# A minibinder against the C17orf58-like UPF0450 protein: mutations and their predicted effects

The target is UPF0450 protein C17orf58 homolog isoform X3, from Sauria.

Target sequence: MSLEPLTNWSAPLLSCLDADNTEVCLTDCRREHEEVEAFCSSEFVVNGIVHDVIMVHKGTSLVTLLVSSNGLYKINRLYFTPDGFFLRVHMMVVDTLNCSKPCPDFKLGSRYIMMGQIYHRRRQLPAVLQEHVRGHLRPGDGLLWRGNSYMKRFNRRRHQKVQQAAHTKCG

Starting binder sequence: GRADREDQARMLRLYLRVLLRELRRAIRRGDVEGTAKTYREFLAAARNNPGLDEPFVRRMRRIFRRLVLRYARRAAQ

Structure prediction before any mutation:
């Protein structure tokens, strides 16, 4: 019996359904970082409400986050636009946060703590990620990729850990 | 805890007001797709934040439903 008809259903490596059947990741798979480690390796750290999620490629999403002023832990040159009580922040999330489940399920309208890098034109990115960024991300927007990013639902315990991390001298 | 839930409830209230403003804007522009999208965003926010300020969420649900139904009736004419 030939296996070819059964195997012709292979999905792209970026497919969430393929991730359920294999442990294929877009980038290196790592354990989720504790708040201090992620804080220190990130250029921005905020909390906000996930307002919009647009999948631009399998495993890669554009996320709009609404951040209040009290949700800014580390901002640097993160670009934002004011919108009433919120600051609108745009970011691209590359699905590398959980290799056993590489397509994170964003809960729209829920509050998240997000930590990642700030995209700028001179940032060296792998070729596949450059294709995803082109035409979708502007300099100053956020970029969560590789194992040095953090994305978890907001709660007081996590918030307190992140606040404590802000007082930590990063090596 | 209790302070955390109150803070989260306040953030949800502020967010739902943003969605209401966006819904009204979409309706004013005649943006059918934007209206539908904003209504779905409200429904998702309500579903994904159970137990946070239920009376406010119920009030907002009535407002959203009335605005969408009025718009749909007008657009069908």
């Amino acid at each position: 019996m030939s296996l070819e008809p059964l195997t012709n259903w292979s999905a792209p490596l970026l497919s969430c359904l393929d991730a359920d059947n294999t442990e294929v990741c877009l980038t290196d798979c790592r354990r989720e970082h504790e708040e201090v480690e992620a804080f220190c390796s990130s250029e921005f750290v905020v909390n906000g409400i996930v307002h919009d999620v647009i999948m631009v490629h399998k495993g890669t999403s554009l996320v709009t986050l609404l951040v209040s002023s009290n949700g800014l832990y580390k901002i640097n040159r993160l670009y934002f636009t004011p919108d009433g009580f919120f600051l609108r922040v745009h970011m691209m999330v590359v699905d590398t946060l959980n290799c056993s489940k590489p397509c994170p399920d964003f809960k729209l309208g829920s509050r998240y703590i997000m930590m990642g890098q700030i995209y700028h034109r001179r940032r060296q990115l792998p070729a596949v990620l450059q294709e995803h960024v082109r035409g979708h991300l502007r300099p100053g927007d956020g970029l969560l990729w590789r194992g040095n990013s953090y994305m978890k639902r907001f709660n007081r315990r996590r918030h307190q850990k992140v606040q404590q991390a802000a007082h930590t001298k990063c090596g | 805890g209790r302070a955390d839930r109150e803070d989260q409830a306040r953030m949800l209230r502020l967010y739902l007001r943003v969605l209401l403003r966006e819904l009204r804007r979409a309706i004013r522009r005649g943006d059918v797709e934007g209206t539908a999208k904003t209504y779905r965003e409200f429904l998702a926010a309500a579903r994904n934040n159970p137990g946070l300020d239920e009376p406010f969420v119920r009030r907002m649900r009535r407002i959203f439903r009335r605005l969408v139904l009025r718009y749909a009736r007008r657009a069908a004419q």

Nothing here was tested in the laboratory: the structures and every effect on binding are a model's predictions.

## Step 1: A3R and D7E

Introducing A3R and D7E together was predicted to improve binding, and both mutations were carried forward. Each residue lies in the binder's first helix. Position 3 had no steady contact with the target as alanine and gained none as arginine. Position 7 faces the target's R111. The original aspartate formed a salt bridge with that arginine, and the glutamate that replaced it formed one too. An acid of either length therefore suits this basic spot. The contacts do not show where the gain came from, and because the two mutations arrived together, neither can be given the credit.

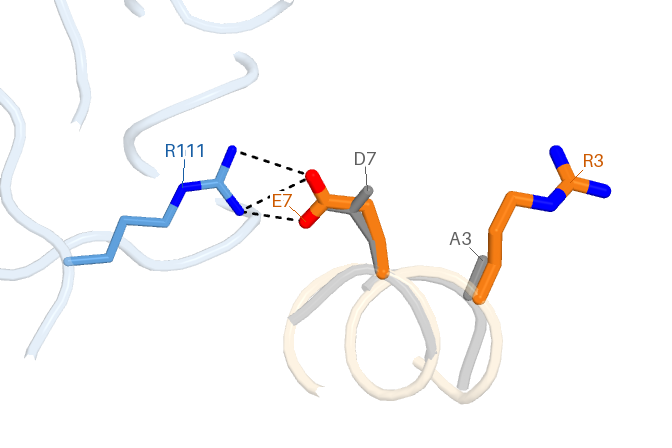
Close-up of D7E, made together with A3R, with the old side chain in gray, the new one in orange and the target's R111 in blue. These views use one predicted model apiece and draw its polar contacts as dashes; the discussion ignores those that don't recur across predictions.

## Step 2: R21V

With R21V engineered into the binder, the target was predicted to find it a much looser partner, so R21 was kept. This residue sits on helix 1, where its positive charge formed a salt bridge with the target's D83, although the target's R88, a like charge, was also close by. Valine had no steady contact with the target at all. The likely reason for the loss is that a short, uncharged side chain cannot answer the acid at D83. Relief from the nearby R88 evidently did not make up for it in the prediction.

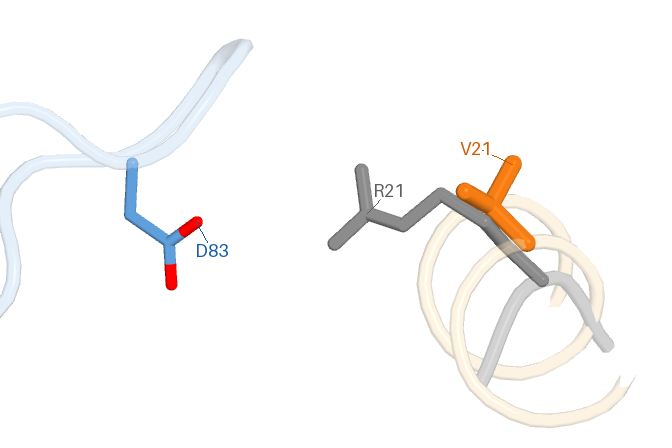
Close-up of R21V beside the target's D83.

## Step 3: G1Y and Y15Q

Against the target, the variant with G1Y and Y15Q was predicted to perform far worse than the best design so far, and neither mutation was kept. G1, in the loop at the start of the chain, had only grazed the target's R156, and the new tyrosine had no steady contact. Y15, on helix 1, had much more to lose. Its ring lay against the target's I49, H51, L66 and G109, and it also hydrogen-bonded to H51. Glutamine kept only the contact with I49 and added a hydrogen bond to the backbone of G109. A plausible reading is that a polar chain without a ring could not fill the tyrosine's place. The binder was also posed differently, however, and the two mutations were not separated.

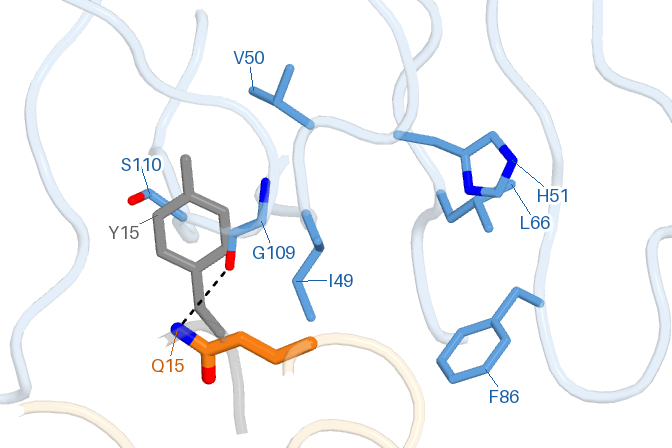
Close-up of Y15Q among target residues including I49, H51, L66 and G109.

## Step 4: L14I and A72E

The variant with L14I and A72E was predicted to bind the target about as well as the best design so far, which was left unchanged. L14, on helix 1, rested against the target's aromatic pair F85 and F86, and isoleucine touched the same two residues. The two side chains are equally large and equally greasy, which probably explains why the exchange cost little. A72, on helix 3, had no steady contact with the target, and neither did the glutamate that replaced it.

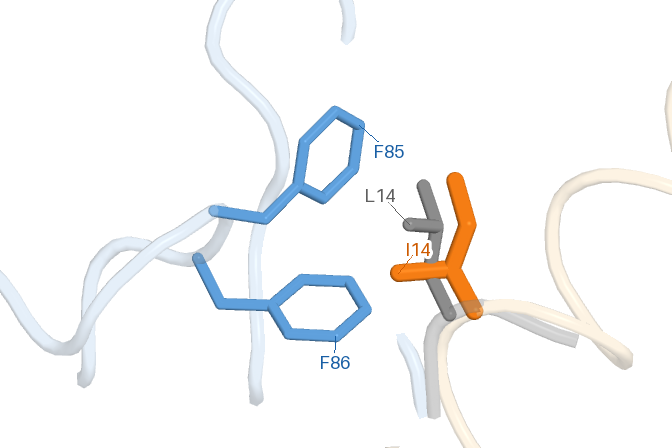
Close-up of L14I against the target's F85 and F86.

## Step 5: Q8K

Predicted affinity for the target fell sharply following Q8K, with the best design so far as reference, and the glutamine stayed. Q8 is on helix 1, where it lay against the target's F154. With lysine there, the model no longer gave a trustworthy interface, so no new contacts can be compared with the old one. The mutation puts a positive charge in a neighborhood that already holds the target's R111, and repulsion is one possible cause. That remains an inference, since no reliable contact shows it.

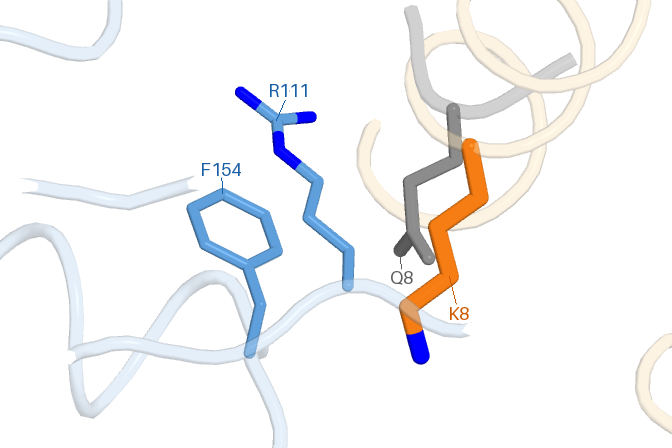
Close-up of Q8K near the target's R111 and F154.

## Step 6: K37R and A75T

With K37R and A75T in place, the binder was predicted to bind the target much worse, and both were dropped. K37, on helix 2, formed a salt bridge with the target's D52. Arginine carries the same charge, yet it only grazed that aspartate. A75, on helix 3, had no steady contact before or after. Elsewhere, M11 of the binder gained contact with the target's F86, while the backbone of N48 lost its hydrogen bond to S110. The weakened pairing with D52 and the lost hydrogen bond both fit the poorer result, but the two mutations cannot be told apart.

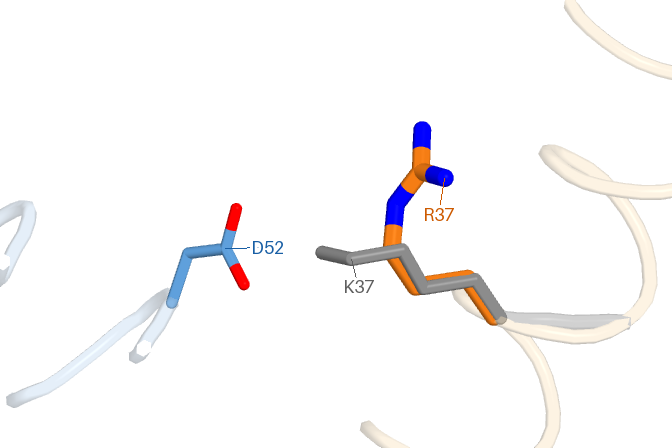
Close-up of K37R beside the target's D52.

## Step 7: N48A and A72E

Introducing N48A and A72E was predicted to impair binding severely, and the best design so far stood. N48, on helix 2, touched the target's K107 and held on in two further ways: its side chain hydrogen-bonded to the backbone of L108, and its own backbone hydrogen-bonded to S110. Alanine has no polar group to replace the side-chain bond, which may account for much of the loss. No dependable interface was predicted for the variant, so its contacts cannot be read. A72E had also been present in step 4, alongside L14I, without a clear penalty. That points suspicion at N48A without proving it.

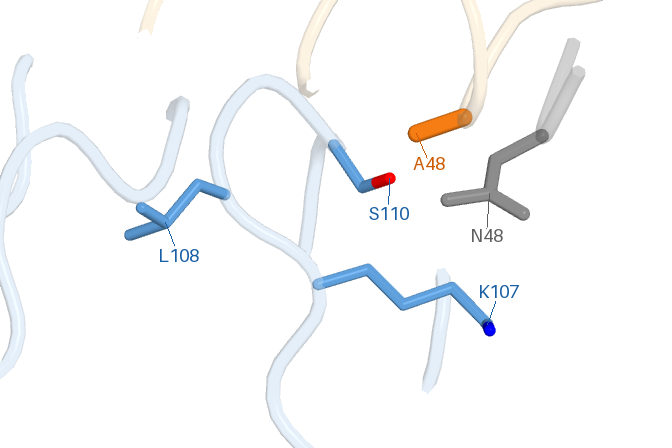
Close-up of N48A near the target's K107, L108 and S110.

## Step 8: G1L and N49D

With G1L and N49D engineered in, the target was predicted to find the binder a far looser partner, and neither mutation was adopted. G1 had no more than a light touch on the target's R156. N49, in the loop after helix 2, used its side chain to hydrogen-bond to the backbone of the target's G109. Aspartate is close to asparagine in size but brings a negative charge and lacks the amide's hydrogens, so it may not have kept that bond. The model gave no reliable interface to check this against, and G1L may have contributed.

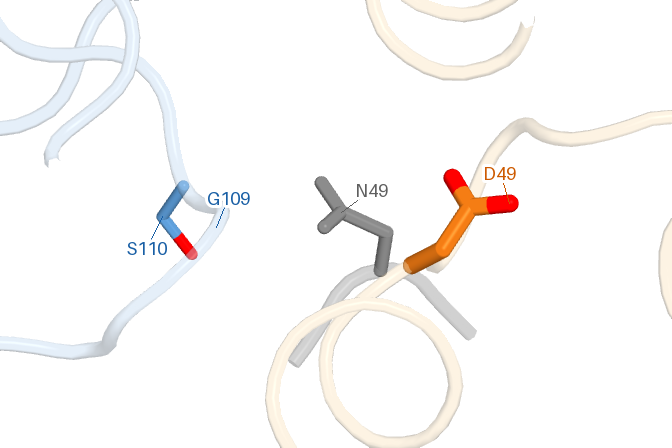
Close-up of N49D near the target's G109 and S110.

## Step 9: D4Y and A75F

Against the target, the variant with D4Y and A75F was predicted to perform far worse than the best design so far, which was retained. D4, near the start of helix 1, lay against the target's R156, where its negative charge suits a basic partner. Tyrosine is much larger and has no such charge, a likely disadvantage at this spot. A75, on helix 3, had no steady contact with the target. The variant's interface could not be predicted with confidence, so the share of each mutation is unknown.

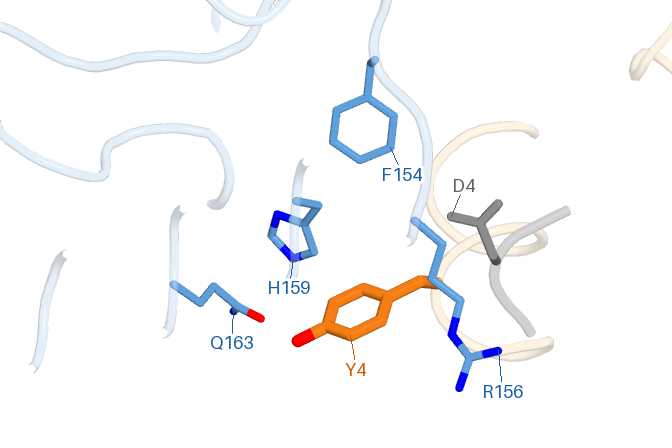
Close-up of D4Y near target residues including F154 and R156.

## Step 10: G1M and K37L

The variant with G1M and K37L was predicted to bind the target far worse, so G1 and K37 both stayed. The methionine at position 1 had no steady contact, where the glycine had at least brushed the target's R156. At position 37, on helix 2, the salt bridge with the target's D52 was gone, and the leucine merely skimmed H159. Leucine cannot pair with an acid, which probably contributed to the loss. The binder also sat differently on the target, so the effect cannot be assigned to position 37 alone.

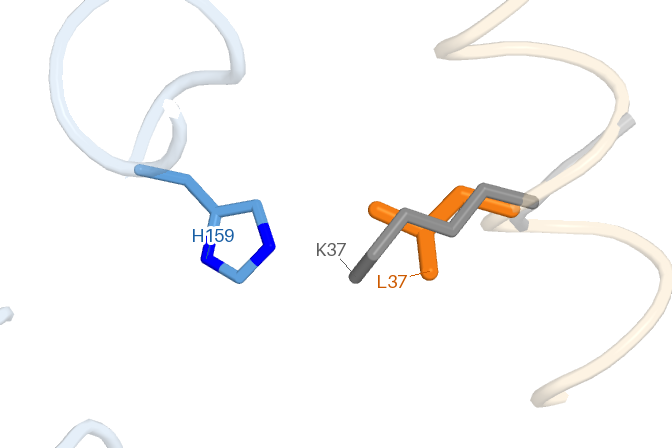
Close-up of K37L near the target's H159.

## Step 11: R40F

Predicted affinity dropped steeply following R40F, with the best design so far as reference, and the arginine was kept. R40 is on helix 2 and had no steady contact with the target. The phenylalanine variant came without a reliable predicted interface. This mutation was made alone, so the loss does belong to it, but the contacts do not explain why.

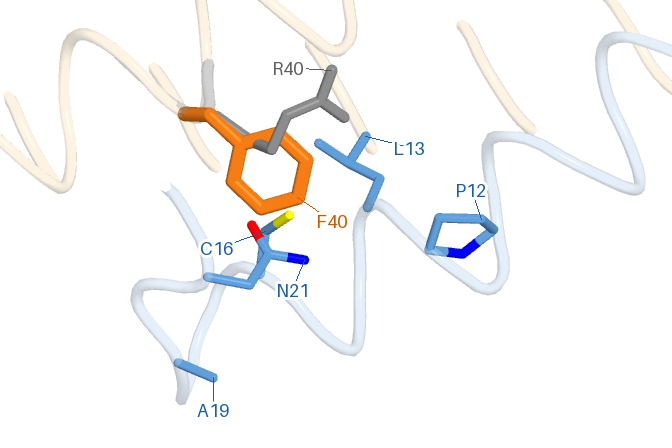
Close-up of R40F near target residues including P12, L13 and C16.

## Step 12: E41D and N48E

With E41D and N48E in place, the binder was predicted to bind the target much worse, and both were set aside. Both residues are on helix 2. E41 already sat near the target's D52, a like charge, and aspartate keeps that negative charge. N48 was the residue that touched K107, bonded to the backbone of L108 through its side chain and bonded to S110 through its backbone. Glutamate is longer and charged, and may not fit where asparagine did. Without a dependable pose for the variant, this stays a guess, and the two mutations were not separated.

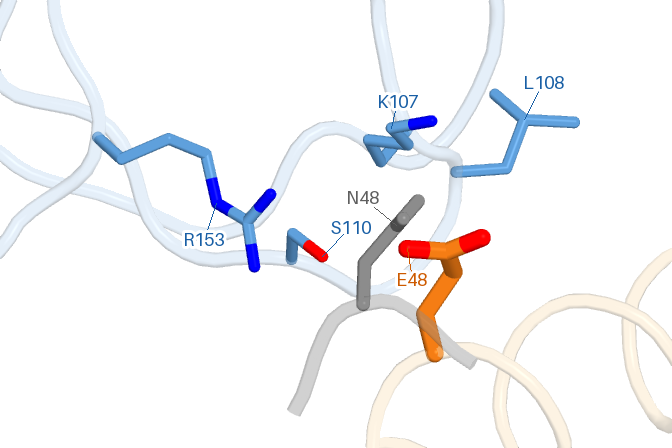
Close-up of N48E near target residues including K107, L108 and S110.

## Step 13: V18F

Introducing V18F was predicted to improve binding, and the mutation was carried forward. V18, on helix 1, touched only the target's F86. Phenylalanine reached L66 and D83 as well. Around it, the binder's M11 gained contacts with I49, F86 and R111, while L14 lost its contact with F86 and E22 lost its salt bridge with R88. R21 was also no longer crowded by R88. The larger aromatic side chain probably buries more of the target's greasy surface, and this seems to have outweighed the contacts given up. The mutation was made alone, so the gain is its own.

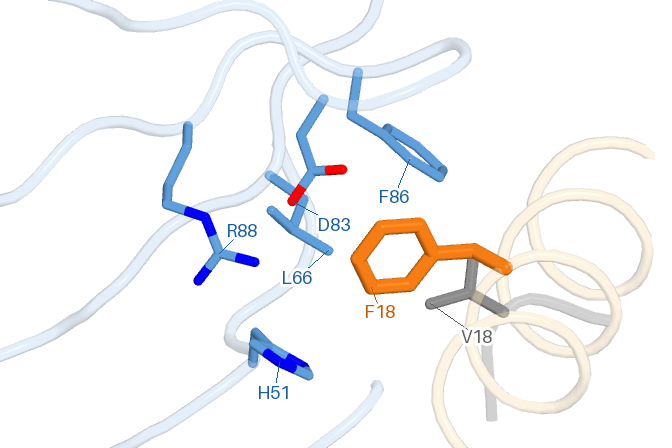
Close-up of V18F near target residues including L66, D83 and F86.

## Step 14: E6R and L12F

With E6R and L12F engineered in, the target was predicted to find the binder an essentially unchanged partner, and the best design so far was not altered. Both residues are on helix 1, yet neither had a steady contact with the target before or after. Reversing a charge and enlarging a greasy side chain had little visible consequence here, probably because both lie away from the main contacts.

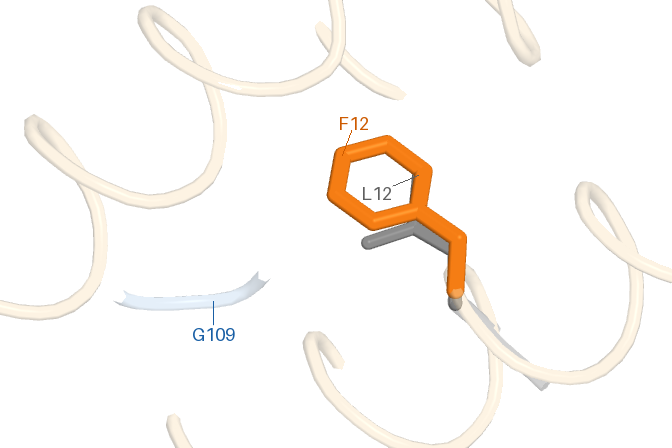
Close-up of L12F near the target's G109.

## Step 15: A75L

Against the target, the A75L variant was predicted to perform on par with the best design so far, and the alanine was left in place. A75, on helix 3, had no steady contact with the target, and the bulkier leucine found none. Extra greasy surface probably adds little where it does not meet the partner.

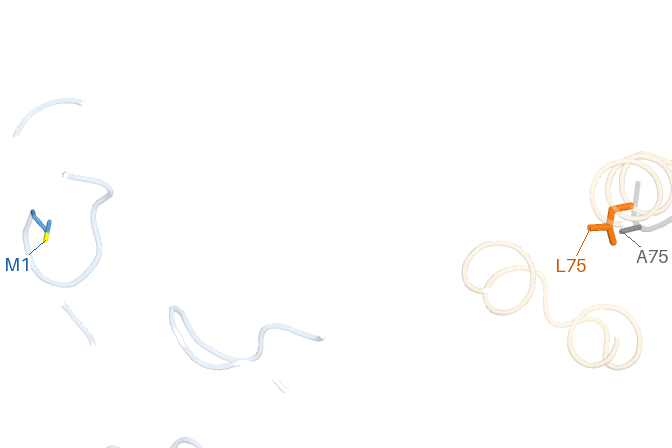
Close-up of A75L near the target's M1.

## Step 16: R21K and R47M

The variant with R21K and R47M was predicted to bind the target worse, and neither mutation was kept. R21, on helix 1, still formed its salt bridge with the target's D83. Lysine has the same charge but showed no steady contact there. R47, on helix 2, touched nothing steadily, either as arginine or as methionine. The lost salt bridge is the likelier cause, though R47M cannot be cleared.

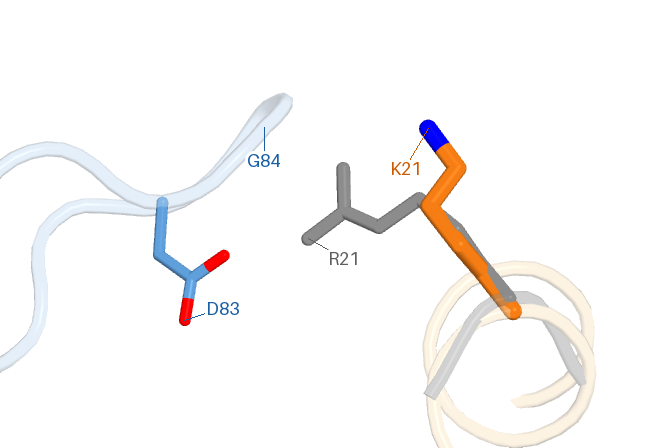
Close-up of R21K near the target's D83 and G84.

## The final design

The best design overall carries A3R, D7E and V18F, and is predicted to bind far better than the starting binder.

Final binder sequence: GRRDREEQARMLRLYLRFLLRELRRAIRRGDVEGTAKTYREFLAAARNNPGLDEPFVRRMRRIFRRLVLRYARRAAQ

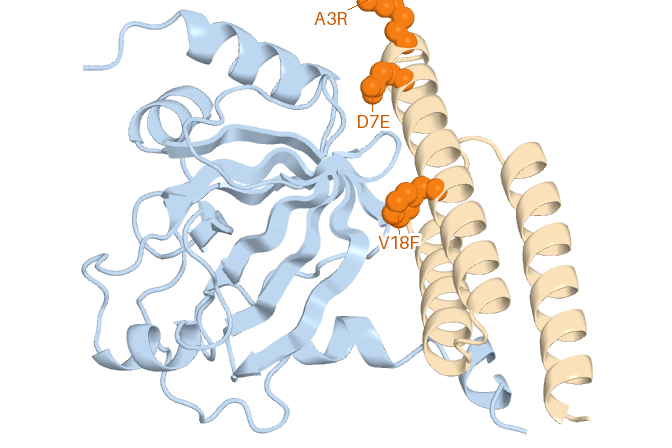
The whole final complex, with the target in pale blue, the binder in pale orange and the side chains that differ from the starting design as orange spheres.

## What this target wants from a binder

The predictions favor a first helix that combines greasy and charged side chains. Its center meets a patch formed by the target's I49, L66, F85 and F86. Position 18 is best served by a large aromatic, the clearest lesson of the series. Position 14 accepts leucine or isoleucine, and position 15 appears to need its tyrosine, though glutamine was tried only alongside another mutation.

Around that patch, charges should be matched. Position 7 wants an acid facing R111, and position 21 wants arginine facing D83: valine was far worse, and lysine, in a paired test, was worse. On helix 2, lysine at position 37 suits D52, while arginine and leucine both came out far worse in paired tests. Asparagines at positions 48 and 49 appear valuable for their hydrogen bonds around L108 to S110, with the same reservation about pairing.

The predictions advise against lysine at position 8 and phenylalanine at position 40, even though the contacts do not fully explain either result. Positions 6, 12 and 75 offer little to gain from the changes tried without steady contact, although threonine and phenylalanine at 75 appeared only in pairs that did badly.